# Shaping an antibody against a bacterial HMA domain

The target, a bacterial HMA domain-containing protein: MMETINWTISGMHCDGCSARLQKVLSGKTGVQSAEVSFAEKQASLEFDSALISADQLQEAVEKAGFEIAAA

The starting antibody Fv: VH: EVQLVQSGAEVKKPGSSVKVSCKASGGSSNLRTVSWVRQAPGQGLEWMGVIFPFFGEINYAQKFQGRVTITADESTSTAYMELSSLRSEDTAVYYCAREQTGKEPTFSWGQGTLVTVSS VL: NFMLTQPHSVSESPGKTVTISCTRSSGSIGSAYVQWYQQRPGSAPTTVIYENNQRPSGVPDRFSGSIDSSSNSASLTISGLKTEDEADYYCQSLEGDSDGMVFGGGTKLTVL

Predicted structure:
Amino acid sequence: MMETINWTISGMHCDGCSARLQKVLSGKTGVQSAEVSFAEKQASLEFDSALISADQLQEAVEKAGFEIAAA
Amino acid sequence: EVQLVQSGAEVKKPGSSVKVSCKASGGSSNLRTVSWVRQAPGQGLEWMGVIFPFFGEINYAQKFQGRVTITADESTSTAYMELSSLRSEDTAVYYCAREQTGKEPTFSWGQGTLVTVSS
Amino acid sequence: NFMLTQPHSVSESPGKTVTISCTRSSGSIGSAYVQWYQQRPGSAPTTVIYENNQRPSGVPDRFSGSIDSSSNSASLTISGLKTEDEADYYCQSLEGDSDGMVFGGGTKLTVL
């Protein structure tokens, strides 16, 4: 099942941070698209929930050193 | 709050190498990013390089490429900077700086390590 | 790569206001957050402004930061100057490809 998530991300300091996080998330099996914006402080993800969970994607964000902020 | 404690001052001969350590304690033991910055006497802050242990990435300032090696040991929460082929102009205070996350995502700075290069 | 340019020195009397500029030579000032550090002689830098205009806990509200896209610059403003504000001040940003720290040349603030 394809799901969509939009997260507010804190801890990004520049366009380089967003590009690195985007590359990590886009590389996960089951992620169809990931767009991460420093300017918007947002991550937008489309993923197959049969292959990867939102919790696993959250863990990847946090291991990269960022936080998902409450909306 | 994370604290960064650096190794002690060193006096070195030209042509030798120095290795400075930077241990993170308190707060998160994650070495998310660690930058090395130096300051020669009476001069400004000069970035030397950064390590991203999670991303497996190291970037050096072009000025120091070939002379600086930055490493990290996540099991001890310690980063290292080694500068080789030392010259008198390398006399400086060497700082580590770590990005923090959370409510106040600032940089934490170590106390500094004076390296004196004299003949 | 880009440079950050600060005035070499500024001075002002106690109780007055000073503004220290930090101009980015290429690319947008808004493409990375700007930090400001205070450094007293013999001490490590300490953060007085992060994320362009935010104050860490313990930093007085007379310190403020701003960015201006039209001049491609950041500013640190210190109002109600006190003699203990006499220090060197550095702006800092990040280079997008490497996340390398880029520092301004530093500004010596004298409170006369």

The site centers on the target's His13 and Cys14 loop and the following helix, which carries Arg20. Phe38 and Lys41 form one flank, and Glu62 through Glu67 another. Antibody residues are marked VH or VL and numbered sequentially along each chain; unmarked residues are the target's. All structures and outcomes are computed predictions, not measurements.

## Around the His13 loop

What happens with VH asparagine 30 to aspartate, arginine 32 to isoleucine and phenylalanine 54 to leucine, plus VL tyrosine 33 to arginine? VH Arg32 hydrogen-bonds to Gly65, VH Phe54 rests on Lys63 and Ala64, and VL Tyr33 meets His13, Phe38 and Lys41. The variant ranks lower and cannot be placed reliably, so the start remains the working design.

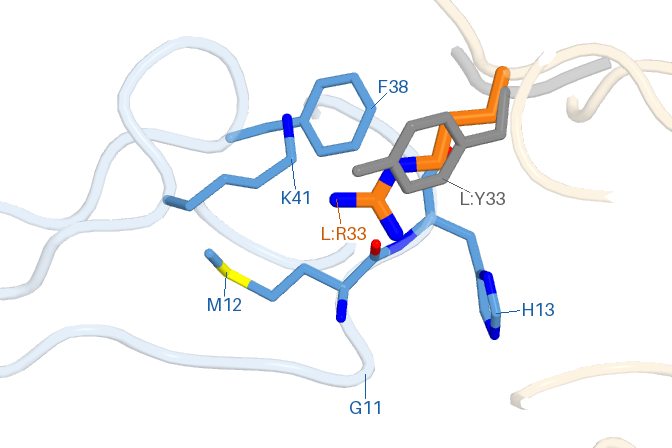
VL tyrosine 33 to arginine, overlaid on the earlier pose near His13 and Phe38 (old side chain gray, new orange, target blue). Each close-up shows one of several predicted models, with close polar atoms joined by dashes; the discussion ignores those that don't recur across predictions.

What about VH phenylalanine 54 to lysine, glutamate 57 to serine and proline 105 to leucine, plus VL glycine 96 to alanine? VH Phe54 covers Lys63, and VH Glu57 salt-bridges Arg20. This is a poorer predicted binder, with an uncertain pose. Extra positive charge may suit these basic residues badly.

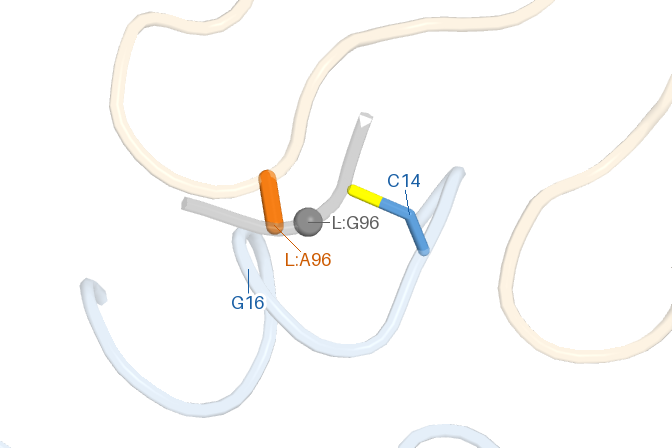
VL glycine 96 to alanine, near Cys14 and Gly16.

Do VH lysine 103 to proline and VL leucine 94 to isoleucine matter? The lysine has no stable contact, while the leucine touches His13 and Cys14. The ranking hardly moves, and neither is kept. Isoleucine holds only Cys14, but VH Phe107 now meets His13, perhaps compensating.

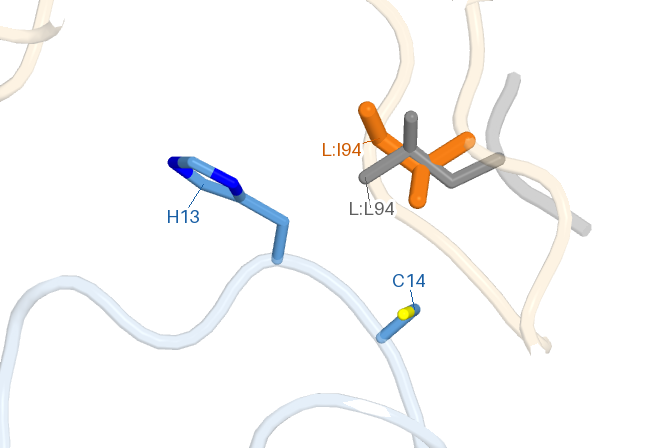
VL leucine 94 to isoleucine, near His13 and Cys14.

## Along the Arg20 helix

How do VL alanine 32 to serine and aspartate 99 to glutamine fare? The alanine touches Cys14, and the aspartate salt-bridges Arg20. Predicted binding is about unchanged, and the working design stands. Serine retains Cys14 while glutamine only grazes Arg20, suggesting this salt bridge is dispensable.

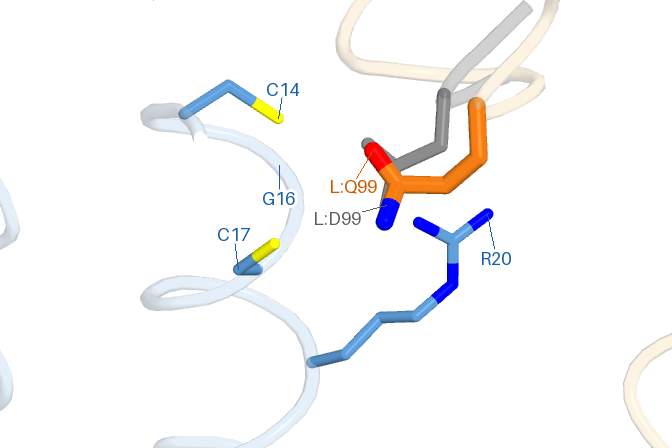
VL aspartate 99 to glutamine, near Cys17 and Arg20.

What of VH phenylalanines 52 and 54 to tryptophan and asparagine 59 to glycine, with VL glycine 30 to arginine? The first ring lies against Arg20, the second against Lys63 and Ala64. The trial ranks about level and is set aside. VH Trp52 adds Phe66 while VH Trp54 loses most of its contact, possibly an even trade.

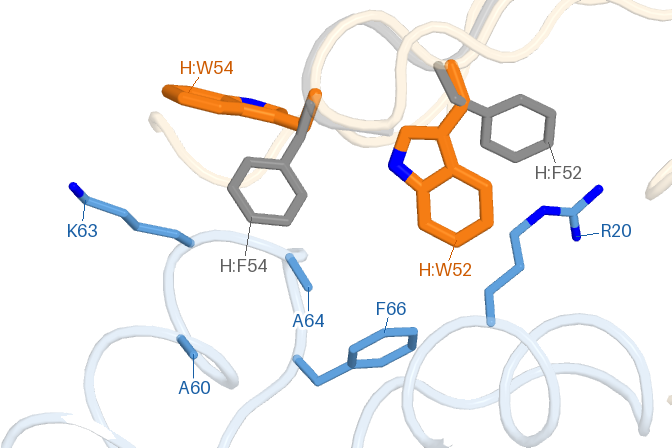
VH phenylalanines 52 and 54 to tryptophan, near Arg20, Lys63 and Phe66.

What follows from VH arginine 32 to threonine, phenylalanine 55 to valine and glutamate 57 to tryptophan, plus VL tyrosine 33 to tryptophan? The VH originals engage Gly65, Arg20, Val24 and Ala64, and the tyrosine holds His13. The variant is predicted to bind worse, with no dependable structure to show why.

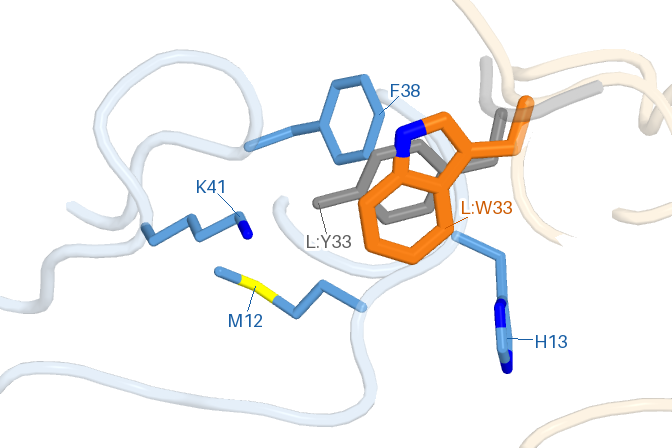
VL tyrosine 33 to tryptophan, near His13, Phe38 and Lys41.

And VH phenylalanine 55 to glutamate and threonine 101 to asparagine, with VL alanine 32 and tyrosine 33 both to phenylalanine? VH Phe55 covers Val24 and Ala64, and the VL pair sits against Cys14 and His13. This set is computed to be unfavorable, its placement unresolved. A charge on a nonpolar patch or crowding at Cys14 could be responsible.

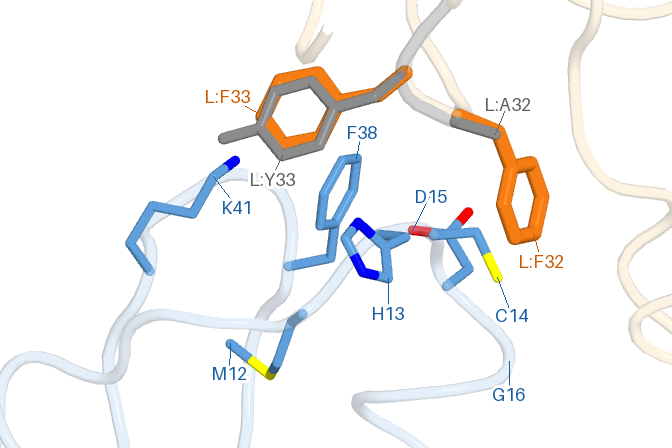
VL alanine 32 and tyrosine 33 to phenylalanine, overlaid on the earlier pose near His13 and Cys14.

How does VH glutamate 99 to alanine combine with VL glycine 96 to serine, aspartate 97 to serine and aspartate 99 to glutamine? The glutamate lies against His13, the glycine brushes Gly16, and the aspartates contact Arg20, the first only lightly. The variant ranks higher and becomes the working design. The VL Ser97 backbone hydrogen-bonds to Arg20, VH Thr101 reaches Ser10 and Phe66, and VH Gly102 bonds to Ser10, though VL Tyr33 loses its packing with Lys41. Shedding three acidic groups may let the loops resettle, but no single replacement can take the credit.

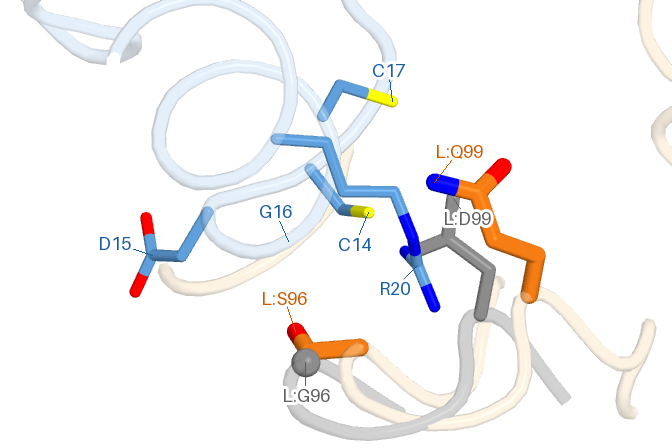
VL aspartate 99 to glutamine and glycine 96 to serine, near Cys14, Gly16 and Arg20.

Does anything change with VH asparagine 30 to serine and VL serine 98 to threonine? The originals skim Glu62 and Arg20, respectively. The ranking is similar, and neither is adopted. Both light contacts fade, while VL Gln99 settles against Cys14 and Cys17.

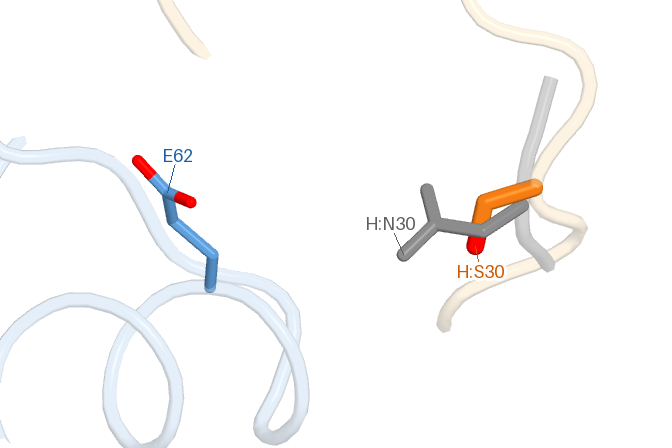
VH asparagine 30 to serine, near Glu62.

What about VL serine 96 back to glycine and glutamine 99 to phenylalanine? Both old residues sit loosely along the stretch from Cys14 to Arg20. The result is a far better predicted binder and the new working design. The ring nestles against Cys14, Gly16, Cys17 and Arg20, and the VL Gly96 backbone hydrogen-bonds to Arg20. A broad nonpolar face probably fits this surface better than glutamine or aspartate, though glycine's flexibility may contribute.

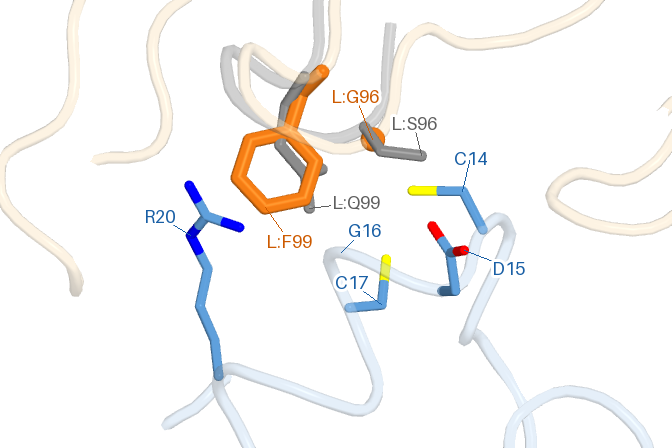
VL glutamine 99 to phenylalanine and serine 96 to glycine, near Cys14, Cys17 and Arg20.

## Across the loop and its flanks

What do VH glutamate 57 to serine and VL serine 31 to phenylalanine do? The glutamate pairs with Arg20, and the serine shares a backbone hydrogen bond with Asp15. The variant ranks far lower and is discarded. Its pose is uncertain, but removing the salt bridge is a plausible cost.

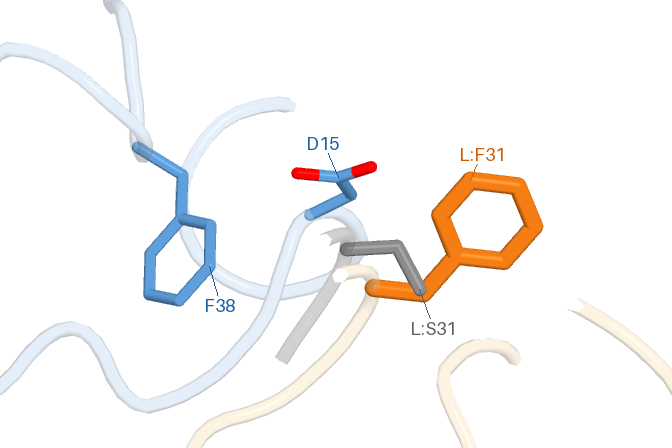
VL serine 31 to phenylalanine, near Asp15 and Phe38.

How do VL tyrosine 33 to tryptophan and phenylalanine 99 to tyrosine compare? The old tyrosine contacts Met12, His13 and Phe38, and the phenylalanine spans Cys14 to Arg20. The pair is predicted to bind much worse. VL Trp33 keeps His13 and Phe38, but VL Tyr99 no longer presses on Gly16 or Arg20. Its hydroxyl may fit poorly, although the bulkier tryptophan could also be at fault.

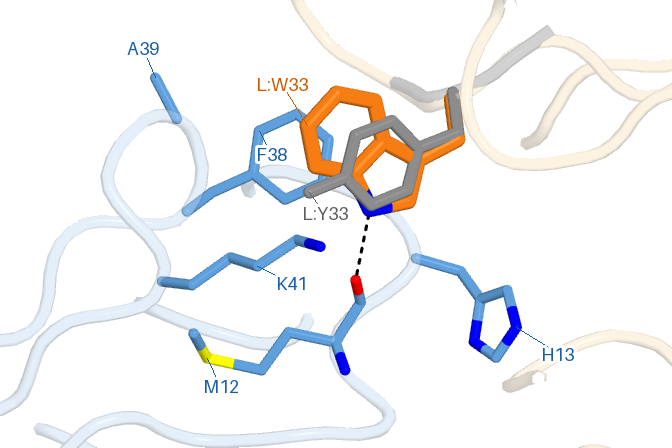
VL tyrosine 33 to tryptophan, near Met12, His13 and Phe38.

What comes of VH glutamate 57 to lysine, threonine 101 to histidine and phenylalanine 107 to histidine, with VL phenylalanine 99 to glutamine? Their respective partners include Arg20, Glu67, His13 and Cys17. By the model, this variant is far less likely to bind, and no clear pose emerges. Lysine may repel Arg20 just as two nonpolar rings are lost.

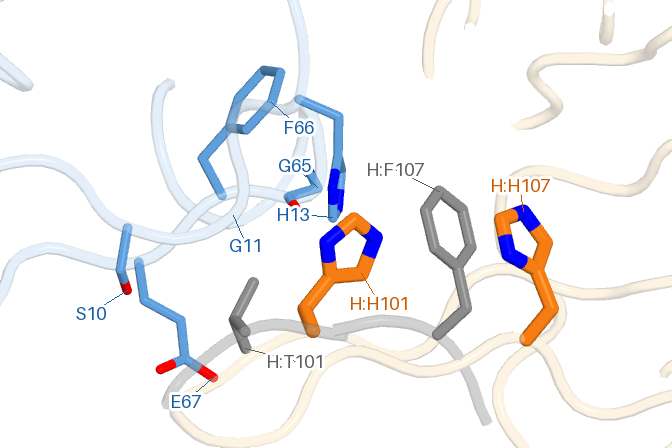
VH threonine 101 and phenylalanine 107 to histidine, near Ser10, His13 and Glu67.

And VH asparagine 30 to phenylalanine and threonine 106 to isoleucine, with VL tyrosine 33 to phenylalanine and leucine 94 to lysine? The VH pair makes glancing contacts, while both VL residues lean on His13. The set is computed to be strongly unfavorable and lacks a trustworthy pose. Burying a lysine beside His13 is one possible cause.

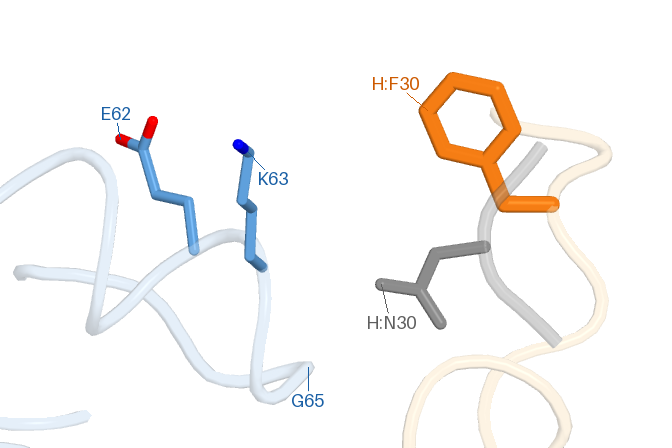
VH asparagine 30 to phenylalanine, overlaid on the earlier pose near Glu62, Lys63 and Gly65.

Where do VH proline 105 to asparagine and VL serine 31 to arginine lead? The originals bond through their backbones to His13 and Asp15, respectively. Predicted binding stays about level, so neither is carried forward. Asparagine hydrogen-bonds to Met12 and His13, and arginine salt-bridges Asp15. However, VH Phe55 loses Ala64 and VH Thr101 loses Ser10 and Gly11, perhaps cancelling the gains.

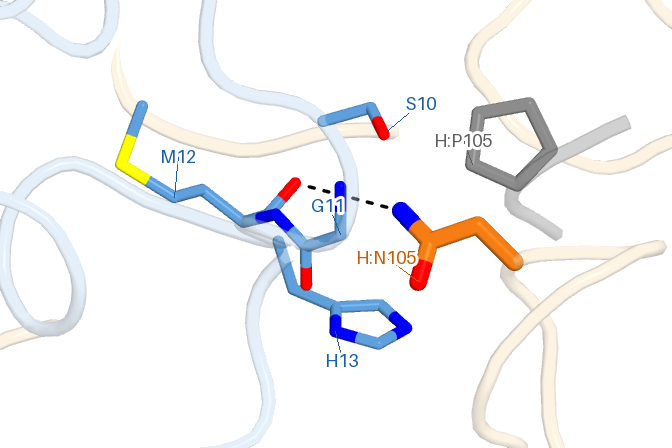
VH proline 105 to asparagine, near Gly11, Met12 and His13.

What happens with VH asparagine 30 to arginine and VL tyrosine 33 to glutamine? The asparagine brushes Glu62, Lys63 and Gly65, while the tyrosine lies against Met12, His13 and Phe38. This is a much poorer predicted binder, with no reliable placement. Glutamine probably cannot reproduce the ring's packing, though the arginine may share the blame.

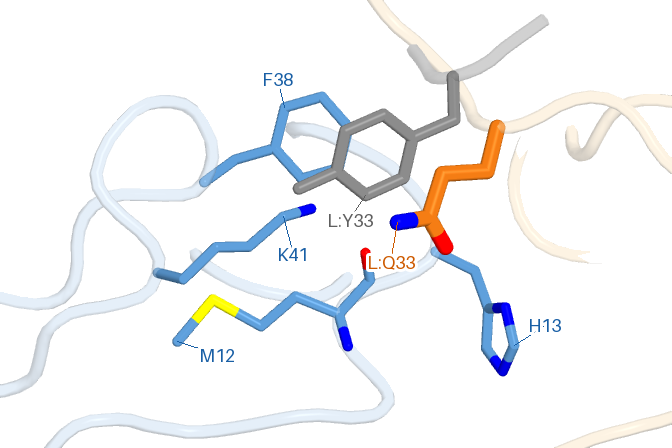
VL tyrosine 33 to glutamine, near Met12, His13 and Phe38.

## The whole interface

The best design overall carries VH glutamate 99 to alanine, VL aspartate 97 to serine and VL aspartate 99 to phenylalanine. It ranks far higher than the start, and its interface is predicted with moderate confidence.

Its sequence: VH: EVQLVQSGAEVKKPGSSVKVSCKASGGSSNLRTVSWVRQAPGQGLEWMGVIFPFFGEINYAQKFQGRVTITADESTSTAYMELSSLRSEDTAVYYCARAQTGKEPTFSWGQGTLVTVSS VL: NFMLTQPHSVSESPGKTVTISCTRSSGSIGSAYVQWYQQRPGSAPTTVIYENNQRPSGVPDRFSGSIDSSSNSASLTISGLKTEDEADYYCQSLEGSSFGMVFGGGTKLTVL

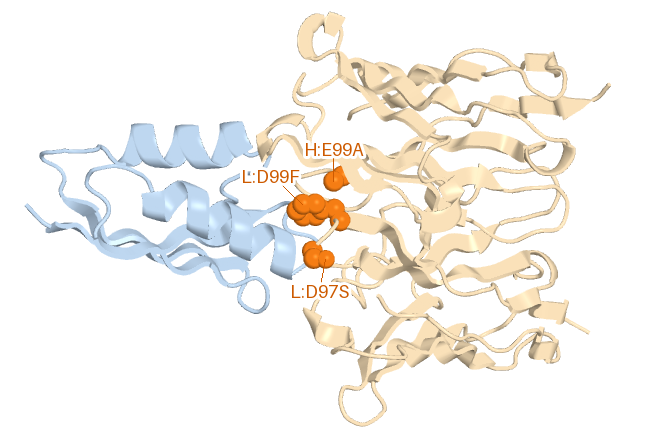
The final complex, with the target pale blue, the binder pale orange and side chains that differ from the start as orange spheres.

The predictions favor phenylalanine at VL 99 against Cys14, Gly16, Cys17 and Arg20, with the small VL Gly96 and Ser97 offering their backbones to Arg20. That arginine also meets acidic VH Glu57 and aromatic VH Phe55. Around His13, the favored design uses VL Tyr33, nonpolar VL Leu94 and VH Phe107, with a small, neutral side chain at VH 99. VH Thr101 and Gly102 supply hydrogen bonds on the Ser10 and Glu67 flank.

The predictions argue against replacing VL Tyr33, VL Phe99, VH Phe55 or VH Glu57. Every trial that does so ranks lower, even with similar rings at the VL positions, although each includes other replacements. Extra polar contacts bring no clear predicted gain when existing packing is lost along the way.